The surface this antibody covered on CyaY, an iron donor protein from Alphaproteobacteria, ran from a helix across neighboring strands to an acidic loop. Every structure and outcome here came from a structure prediction model, and none was checked by experiment.

The target sequence was: MNNFKEAANKTLNQIFDMVEKNYEFLEVDFEDENLKIEKDEKVFIVSVHNPTSQIWLSSPISGAHHFELINNTNDWIGTRDKNLNLIKVLEMELGSLK

The starting Fv was: VH: QVQLQESGGGLVQPRGSLKLSCAASGFDFGDYDMNWVRQAPGKGLEWVARILEAKALGATYYADSVRDRFTISRDDSQSMLYLQMNNLKTEDTGIYYCVRKKFSDPVHYWGQGTTLTVSS VL: DIQLTQSPSSLAVSAGEKVTMNCKSSQNLLFSAKGRNYLAWYRQKPGQSPKLLIYWGSTRESGVPDRFTGSGSGTDFTLTISSVQAEDLAVYYCKQTLSPSTFGGGTKLEIK

A model of the two together, with the target as the first chain:
């Protein structure tokens, strides 16, 4: 059983809900394991990267980030900076667009 | 009118290389995701690769069957989509379609296809 | 990978008959946050590129005749042609877009 795909899909659903509920000024949609969050010329992509079992974030603010799942939890931590949490990075950066 | 015109198909030996092109017109090419979809003779359709619109920094995605052998790319100034195919296998034989897609828009525009044959 | 299984693999009917074909997904195609089924139906006539008929499970694309109906949700989807016409000779594919896009194997429709 590969818990990565289950956790990744759950996380993308949670991010979708978060953006719709808390960031109504943003457009959000989902397709092909990619979430697109958009305002004008600023586009965030949150994608499932199956070959590495990671979630990847493409941010117009902070660039590319790779996150790995910790201990079969829903916690996604930066592979290059273990202090980065996917949800917290998104909340900070999307909040800055208000 | 939206138009997509594929070219560059042909006959190639196994382990060979070939580059497909797709010329696009009638729309703002950079605003769209582009895809390659293939169809083996007498078989169904198989998605091959996707490259996202310019605003998404041209992120690319590949089917497992072609990962590390194929490279999708685009030139937005010339409205061109490409597929570089290396280490070709007989199972890569088929018609290759260029497909325009807007993210989460169900409407797809398909080219006419170009034929690749990989044979000894 | 999400697998799509289409049935039957082929069928032949007379013009005017009702046709039903099925697409079964190995995973639920309903994206719960959006409430959308990521399933489409395409028709590919001989020698032509595929053409979209139905998207999001049941929404008919513009210009598609009323005789084409998509139904179902989750893992089980159906394309129905209420009165088959000669021009409906084609292979019909389902396609999912919830994860990296995959197509079903197709249902070949022949007119007797």
């Amino acid at each position: 059983m590969n818990n990565f795909k289950e956790a990744a899909n759950k996380t993308l659903n949670q991010i979708f809900d978060m953006v719709e509920k808390n960031y109504e000024f943003l457009e959000v949609d989902f397709e092909d394991e990619n979430l697109k969050i958009e305002k004008d010329e600023k586009v965030f992509i949150v994608s499932v990267h199956n070959p590495t079992s990671q979630i990847w974030l493409s941010s117009p603010i902070s660039g590319a980030h790779h996150f790995e799942l910790i201990n079969n939890t829903n916690d996604w931590i930066g592979t290059r900076d273990k202090n980065l949490n996917l949800i917290k990075v998104l909340e900070m950066e999307l909040g800055s667009l208000k | 009118q939206v138009q997509l015109q594929e070219s560059g198909g042909g006959l190639v030996q196994p382990r060979g290389s070939l580059k497909l092109s797709c010329a696009a017109s009638g729309f703002d090419f950079g605003d769209y995701d582009m895809n390659w979809v293939r169809q083996a003779p007498g078989k169904g359709l198989e998605w091959v690769a996707r490259i996202l619109e310019a605003k998404a920094l041209g992120a690319t995605y590949y089917a497992d069957s072609v990962r590390d052998r194929f490279t999708i790319s685009r030139d937005d100034s010339q409205s061109m989509l490409y597929l570089q195919m290396n280490n070709l296998k007989t199972e890569d034989t088929g018609i290759y379609y260029c497909v325009r897609k807007k993210f989460s828009d169900p409407v797809h525009y398909w080219g006419q296809g170009t034929t690749l044959t990989v044979s000894s | 990978d999400i697998q799509l299984t289409q049935s039957p693999s082929s069928l032949a009917v007379s013009a005017g008959e009702k046709v039903t074909m099925n697409c079964k997904s190995s995973q639920n195609l309903l994206f719960s946050a959006k409430g959308r089924n990521y399933l489409a139906w395409y028709r590919q006539k001989p020698g032509q590129s595929p053409k979209l008929l139905i998207y999001w499970g049941s929404t008919r694309e513009s210009g598609v005749p009323d005789r084409f109906t998509g139904s179902g949700s989750g893992t089980d989807f159906t394309l129905t042609i209420s009165s088959v016409q000669a021009e409906d000779l084609a292979v019909y594919y389902c396609k999912q877009t919830l994860s990296p896009s995959t197509f079903g194997g197709g249902t070949k429709l022949e007119i007797k």

I'll mark heavy- and light-chain residues with H: and L:, and leave target residues bare. Numbering runs sequentially along each chain, not by an antibody scheme.

The first design changed L: threonine 97 to isoleucine, and predicted binding was far weaker than for the starting antibody. In CDR-L3, the threonine had rested against Glu31 while its backbone hydrogen-bonded to that of Asp32. The variant could not be placed reliably, so we can only infer that a bulkier, branched hydrophobe suited this acidic spot poorly.

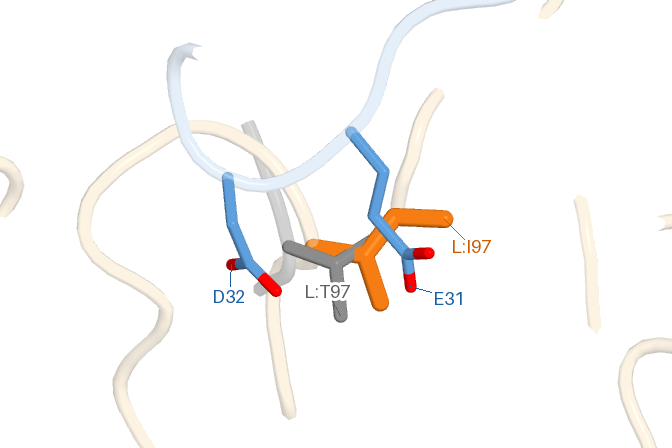
L: threonine 97 (gray) to isoleucine (orange), with the target's Glu31 and Asp32 in blue. The close-ups each come from a single predicted structure, whose polar contacts are dashed; the text follows the consensus of the predictions, so the two can differ.

Changing L: threonine 97 to lysine left predicted binding about the same. Lysine only grazed Glu31 and Asp32, and L:Arg36 lost its salt bridge to Asp29, while H:Tyr61 gained a hydrogen bond to Ser47. Perhaps flexibility and positive charge made lysine easier to accommodate than isoleucine.

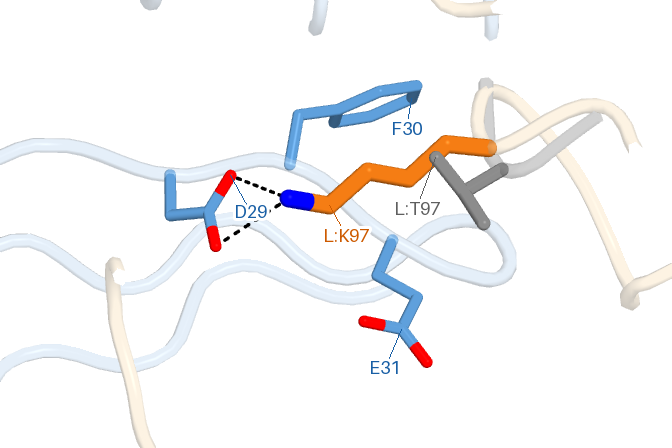
L: threonine 97 to lysine, with Asp29, Phe30 and Glu31.

The next design combined H: lysine 55 to arginine, L: lysine 34 to tryptophan, L: leucine 98 to threonine and L: serine 101 to histidine. It came out far behind in the prediction. The original side chains had reached Glu41, Val43, Phe16, Phe30 and Asp32. With no dependable structure, no single mutation could be blamed.

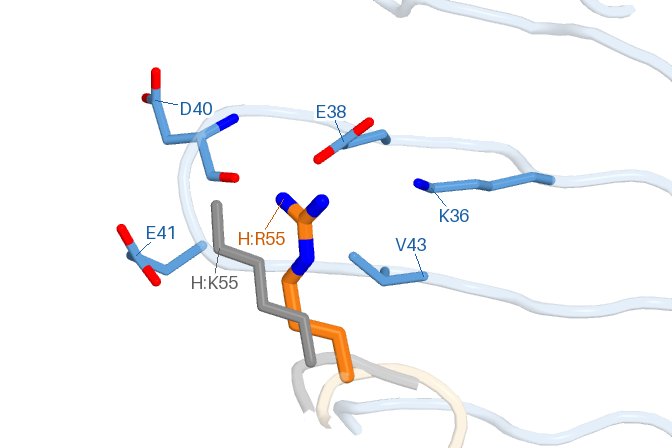
H: lysine 55 to arginine, with Glu38, Asp40, Glu41 and Val43.

Mutating L: alanine 33 to phenylalanine, in CDR-L1, made little difference to the prediction. The ring reached beyond Asn13 and Phe16 to Phe30 and Leu35, but the backbone hydrogen bond to Asn13 disappeared and L:Phe31 lost touch with Phe16. Gains and losses may have canceled.

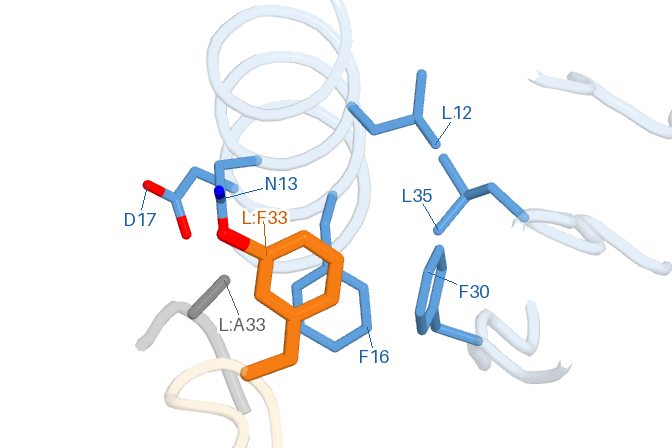
L: alanine 33 to phenylalanine, with Asn13, Phe16, Phe30 and Leu35.

With L: phenylalanine 31 to tyrosine, the design came out roughly level in the prediction. The ring still lay against Asn13, Phe16 and Phe30. Tyrosine added a hydrogen bond to Asn13, but L:Ser32 and L:Ala33 lost theirs, apparently an even trade.

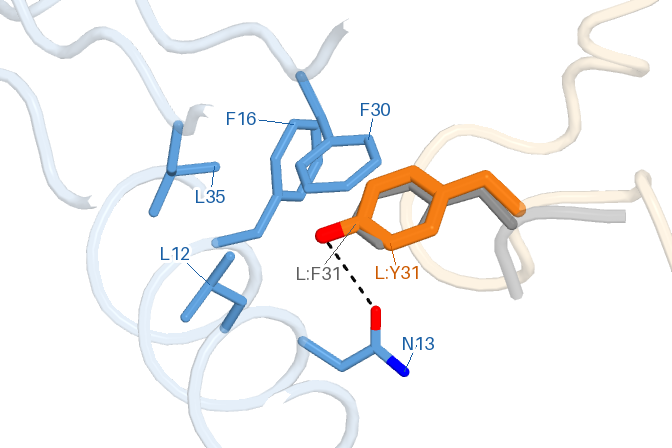
L: phenylalanine 31 to tyrosine, with Asn13, Phe16 and Phe30.

Then came H: serine 104 to arginine, L: phenylalanine 31 to glutamine, L: threonine 97 to aspartate and L: proline 100 to lysine. Predicted binding was much weaker. The old residues had touched the helix and the stretch from Asp29 to Glu33, and the new contacts were uncertain. Removing a ring and adding an acid beside Glu31 were both plausible costs.

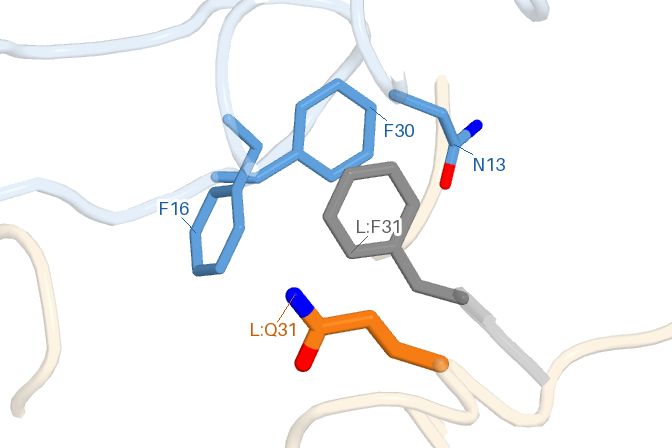
L: phenylalanine 31 to glutamine, with Asn13, Phe16 and Phe30.

Another design joined H: leucine 57 to lysine, H: phenylalanine 103 to tyrosine, L: serine 32 to asparagine and L: serine 101 to asparagine. It was predicted to bind far more weakly. In CDR-H3, H:Phe103 had nestled among Asp29, Phe30, Glu31, Asn34 and Lys36, while the serines had hydrogen-bonded to Asn13 and Asp32. Larger side chains may have crowded these sites, but no trustworthy complex emerged to show it.

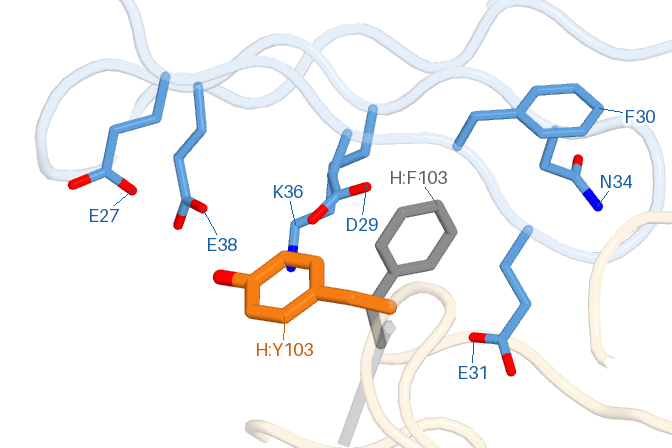
H: phenylalanine 103 to tyrosine, with Asp29, Phe30, Glu31, Asn34 and Lys36.

Changing L: phenylalanine 31 to leucine weakened predicted binding, and the starting antibody remained the running best. Leucine still met Phe16 and Phe30 but no longer Asn13, which also lost its hydrogen bond from L:Ser32. Hydrophobicity alone seemed insufficient without a ring's reach.

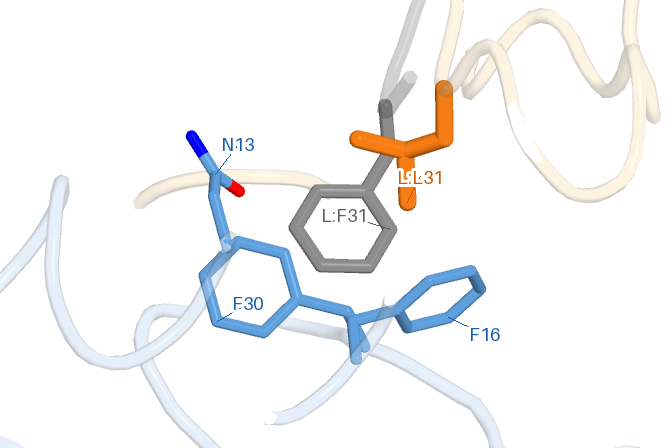
L: phenylalanine 31 to leucine, with Asn13, Phe16 and Phe30.

With L: serine 32 to glutamate, the design was predicted to bind far more tightly and became the running best. Serine had hydrogen-bonded to Asn13, whereas glutamate hardly touched it, and H:Tyr61 lost its packing against Asn34. The contacts did not explain this gain.

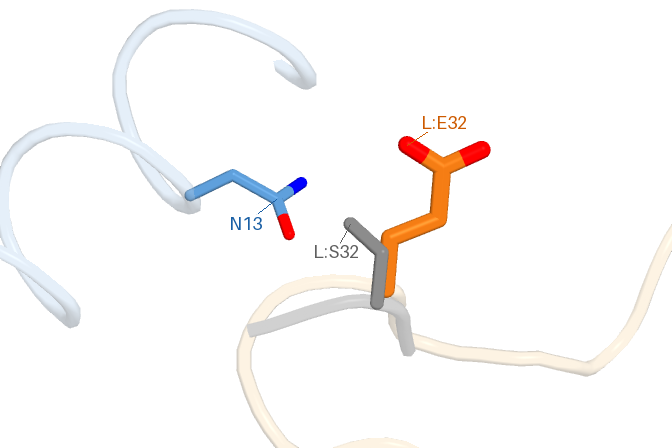
L: serine 32 to glutamate, with Asn13.

On that background, L: leucine 98 to tyrosine came out ahead in the prediction and was kept. Tyrosine preserved the packing against Phe30 and the backbone hydrogen bond with Glu33, and added a hydrogen bond to Asn9. L:Phe31 also gained contact with Leu12. A ring tipped with a hydroxyl probably helped by spanning strand and helix.

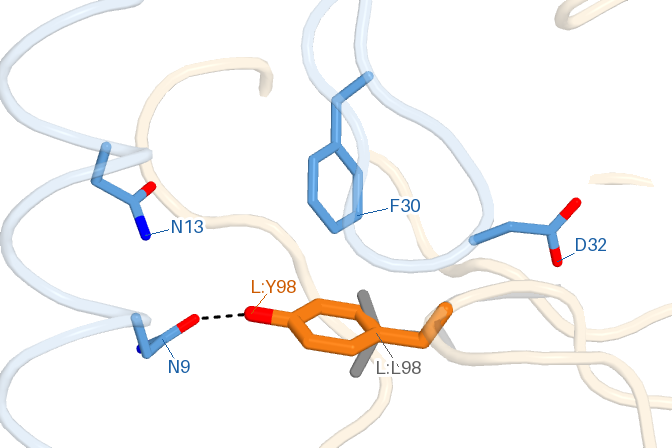
L: leucine 98 to tyrosine, with Asn9, Asn13, Phe30 and Asp32.

Mutating L: tyrosine 98 to valine made predicted binding weaker, so tyrosine stayed. Valine made backbone hydrogen bonds with Asp32 and Glu33 but lost Asn9 and Phe30, presumably because it was too short.

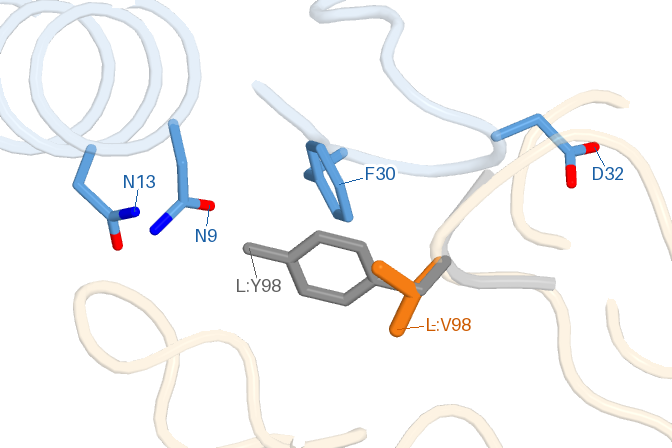
L: tyrosine 98 to valine, with Asn9, Asn13, Phe30 and Asp32.

The next design combined H: glutamate 53 to aspartate, H: serine 104 to glycine, H: histidine 108 to aspartate and L: serine 99 to glycine. Predicted binding was stronger, and all four entered the running best. H:Asp53 kept the salt bridge to Lys36, and H:Gly104 gave up Asp29 but retained the backbone hydrogen bond to Glu31. L:Gly99 only brushed the loop where serine had packed against Glu33, and H:Asp108, like the histidine, made no lasting contact.

Elsewhere, H:Arg50 gained a salt bridge to Glu31, although H:Asp33 came near that same acid and CDR-H2 lost contacts with Glu41, Val43 and Ile45. The glycines may have let the acidic loop settle differently, but no mutation could be credited alone.

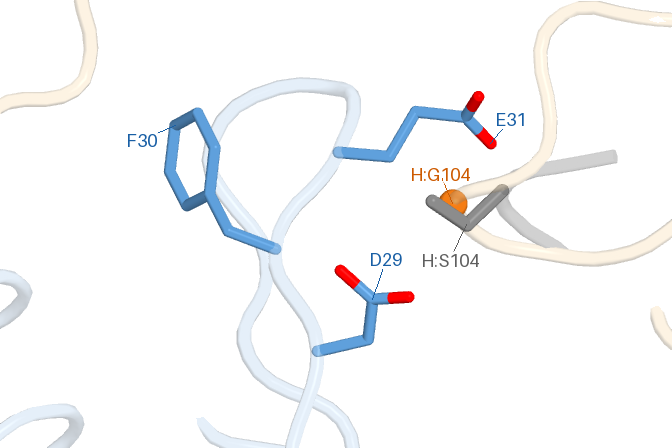
H: serine 104 to glycine, with Asp29, Phe30 and Glu31.

Repeated on this running best, L: phenylalanine 31 to leucine came out behind in the prediction. Leucine held Phe16 and Phe30 but lost Leu12 and Asn13. Nearby, L:Lys34 switched its salt bridge from Asp29 to Glu20, and L:Arg36 took over Asp29. Again, the ring's broader coverage of the helix seemed to matter.

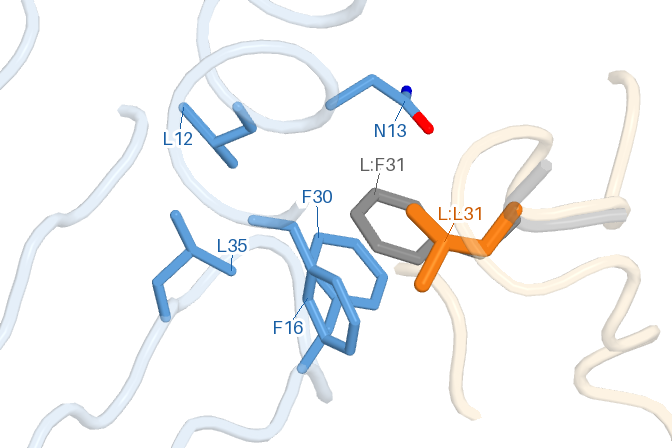
L: phenylalanine 31 to leucine, with Leu12, Asn13, Phe16 and Phe30.

A further design carried H: arginine 50 to leucine, H: lysine 101 to proline, L: phenylalanine 31 to leucine and L: proline 100 to leucine. Predicted binding was far weaker, and the antibody's placement was uncertain. Besides the ring, it removed positive side chains that had paired with Glu31 and Asp32, a likely cost that was never tested separately.

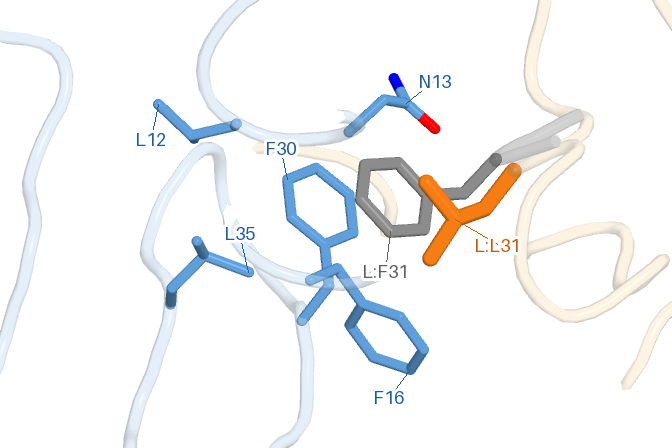
L: phenylalanine 31 to leucine, with Leu12, Asn13, Phe16, Phe30 and Leu35.

Together, H: phenylalanine 103 to tryptophan, H: glycine 104 to glutamine, L: threonine 97 to asparagine and L: glycine 99 to tyrosine fell far behind in the prediction. The replaced residues had lined the stretch from Asp29 to Asn34, and every replacement was larger. Crowding was a reasonable guess, though the modelled complex was too uncertain to confirm it.

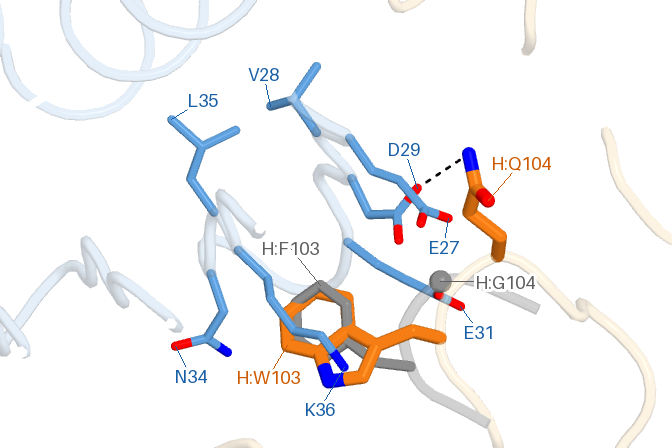
H: phenylalanine 103 to tryptophan and H: glycine 104 to glutamine, with Asp29, Glu31, Asn34 and Lys36.

The best design overall therefore carried H:Asp53, H:Gly104, H:Asp108, L:Glu32, L:Tyr98 and L:Gly99. It was predicted to bind far more tightly than the starting antibody, through a confidently modelled interface.

Its sequence was: VH: QVQLQESGGGLVQPRGSLKLSCAASGFDFGDYDMNWVRQAPGKGLEWVARILDAKALGATYYADSVRDRFTISRDDSQSMLYLQMNNLKTEDTGIYYCVRKKFGDPVDYWGQGTTLTVSS VL: DIQLTQSPSSLAVSAGEKVTMNCKSSQNLLFEAKGRNYLAWYRQKPGQSPKLLIYWGSTRESGVPDRFTGSGSGTDFTLTISSVQAEDLAVYYCKQTYGPSTFGGGTKLEIK

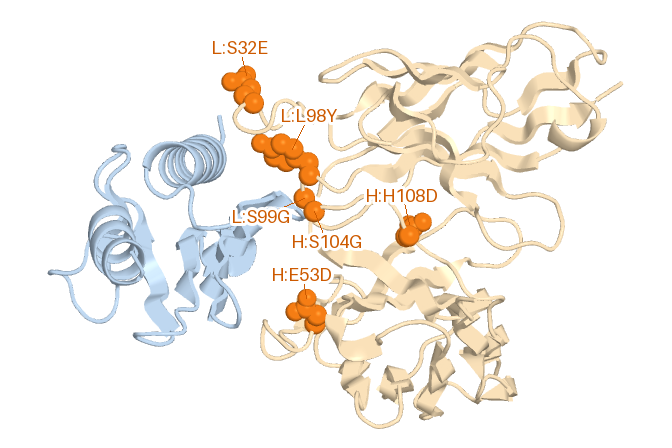
The final complex, with the target in pale blue, the antibody in pale orange and the mutated side chains as orange spheres.

So what did this target want? Against the helix and Phe30, the predictions favored aromatic side chains: L:Phe31, where tyrosine did about as well, and L:Tyr98, which also reached Asn9. They strongly favored L:Glu32, for unclear reasons, since its only bond to the target in the final model ran from its backbone to Asn13.

Around Glu31 and Asp32, the favored design kept positive charge at H:Arg50 and H:Lys101, with backbone hydrogen bonds from L:Thr97, L:Tyr98 and H:Gly104. H:Phe103 lay across the strands, and an acid, H:Asp53, paired with Lys36.

The predictions argued against smaller aliphatic residues in place of L:Phe31 or L:Tyr98, and against isoleucine in place of L:Thr97. More tentatively, because those mutations came in groups, they disfavored stripping away the positive charges or adding bulk at H:Gly104 and L:Gly99 beside the acidic loop.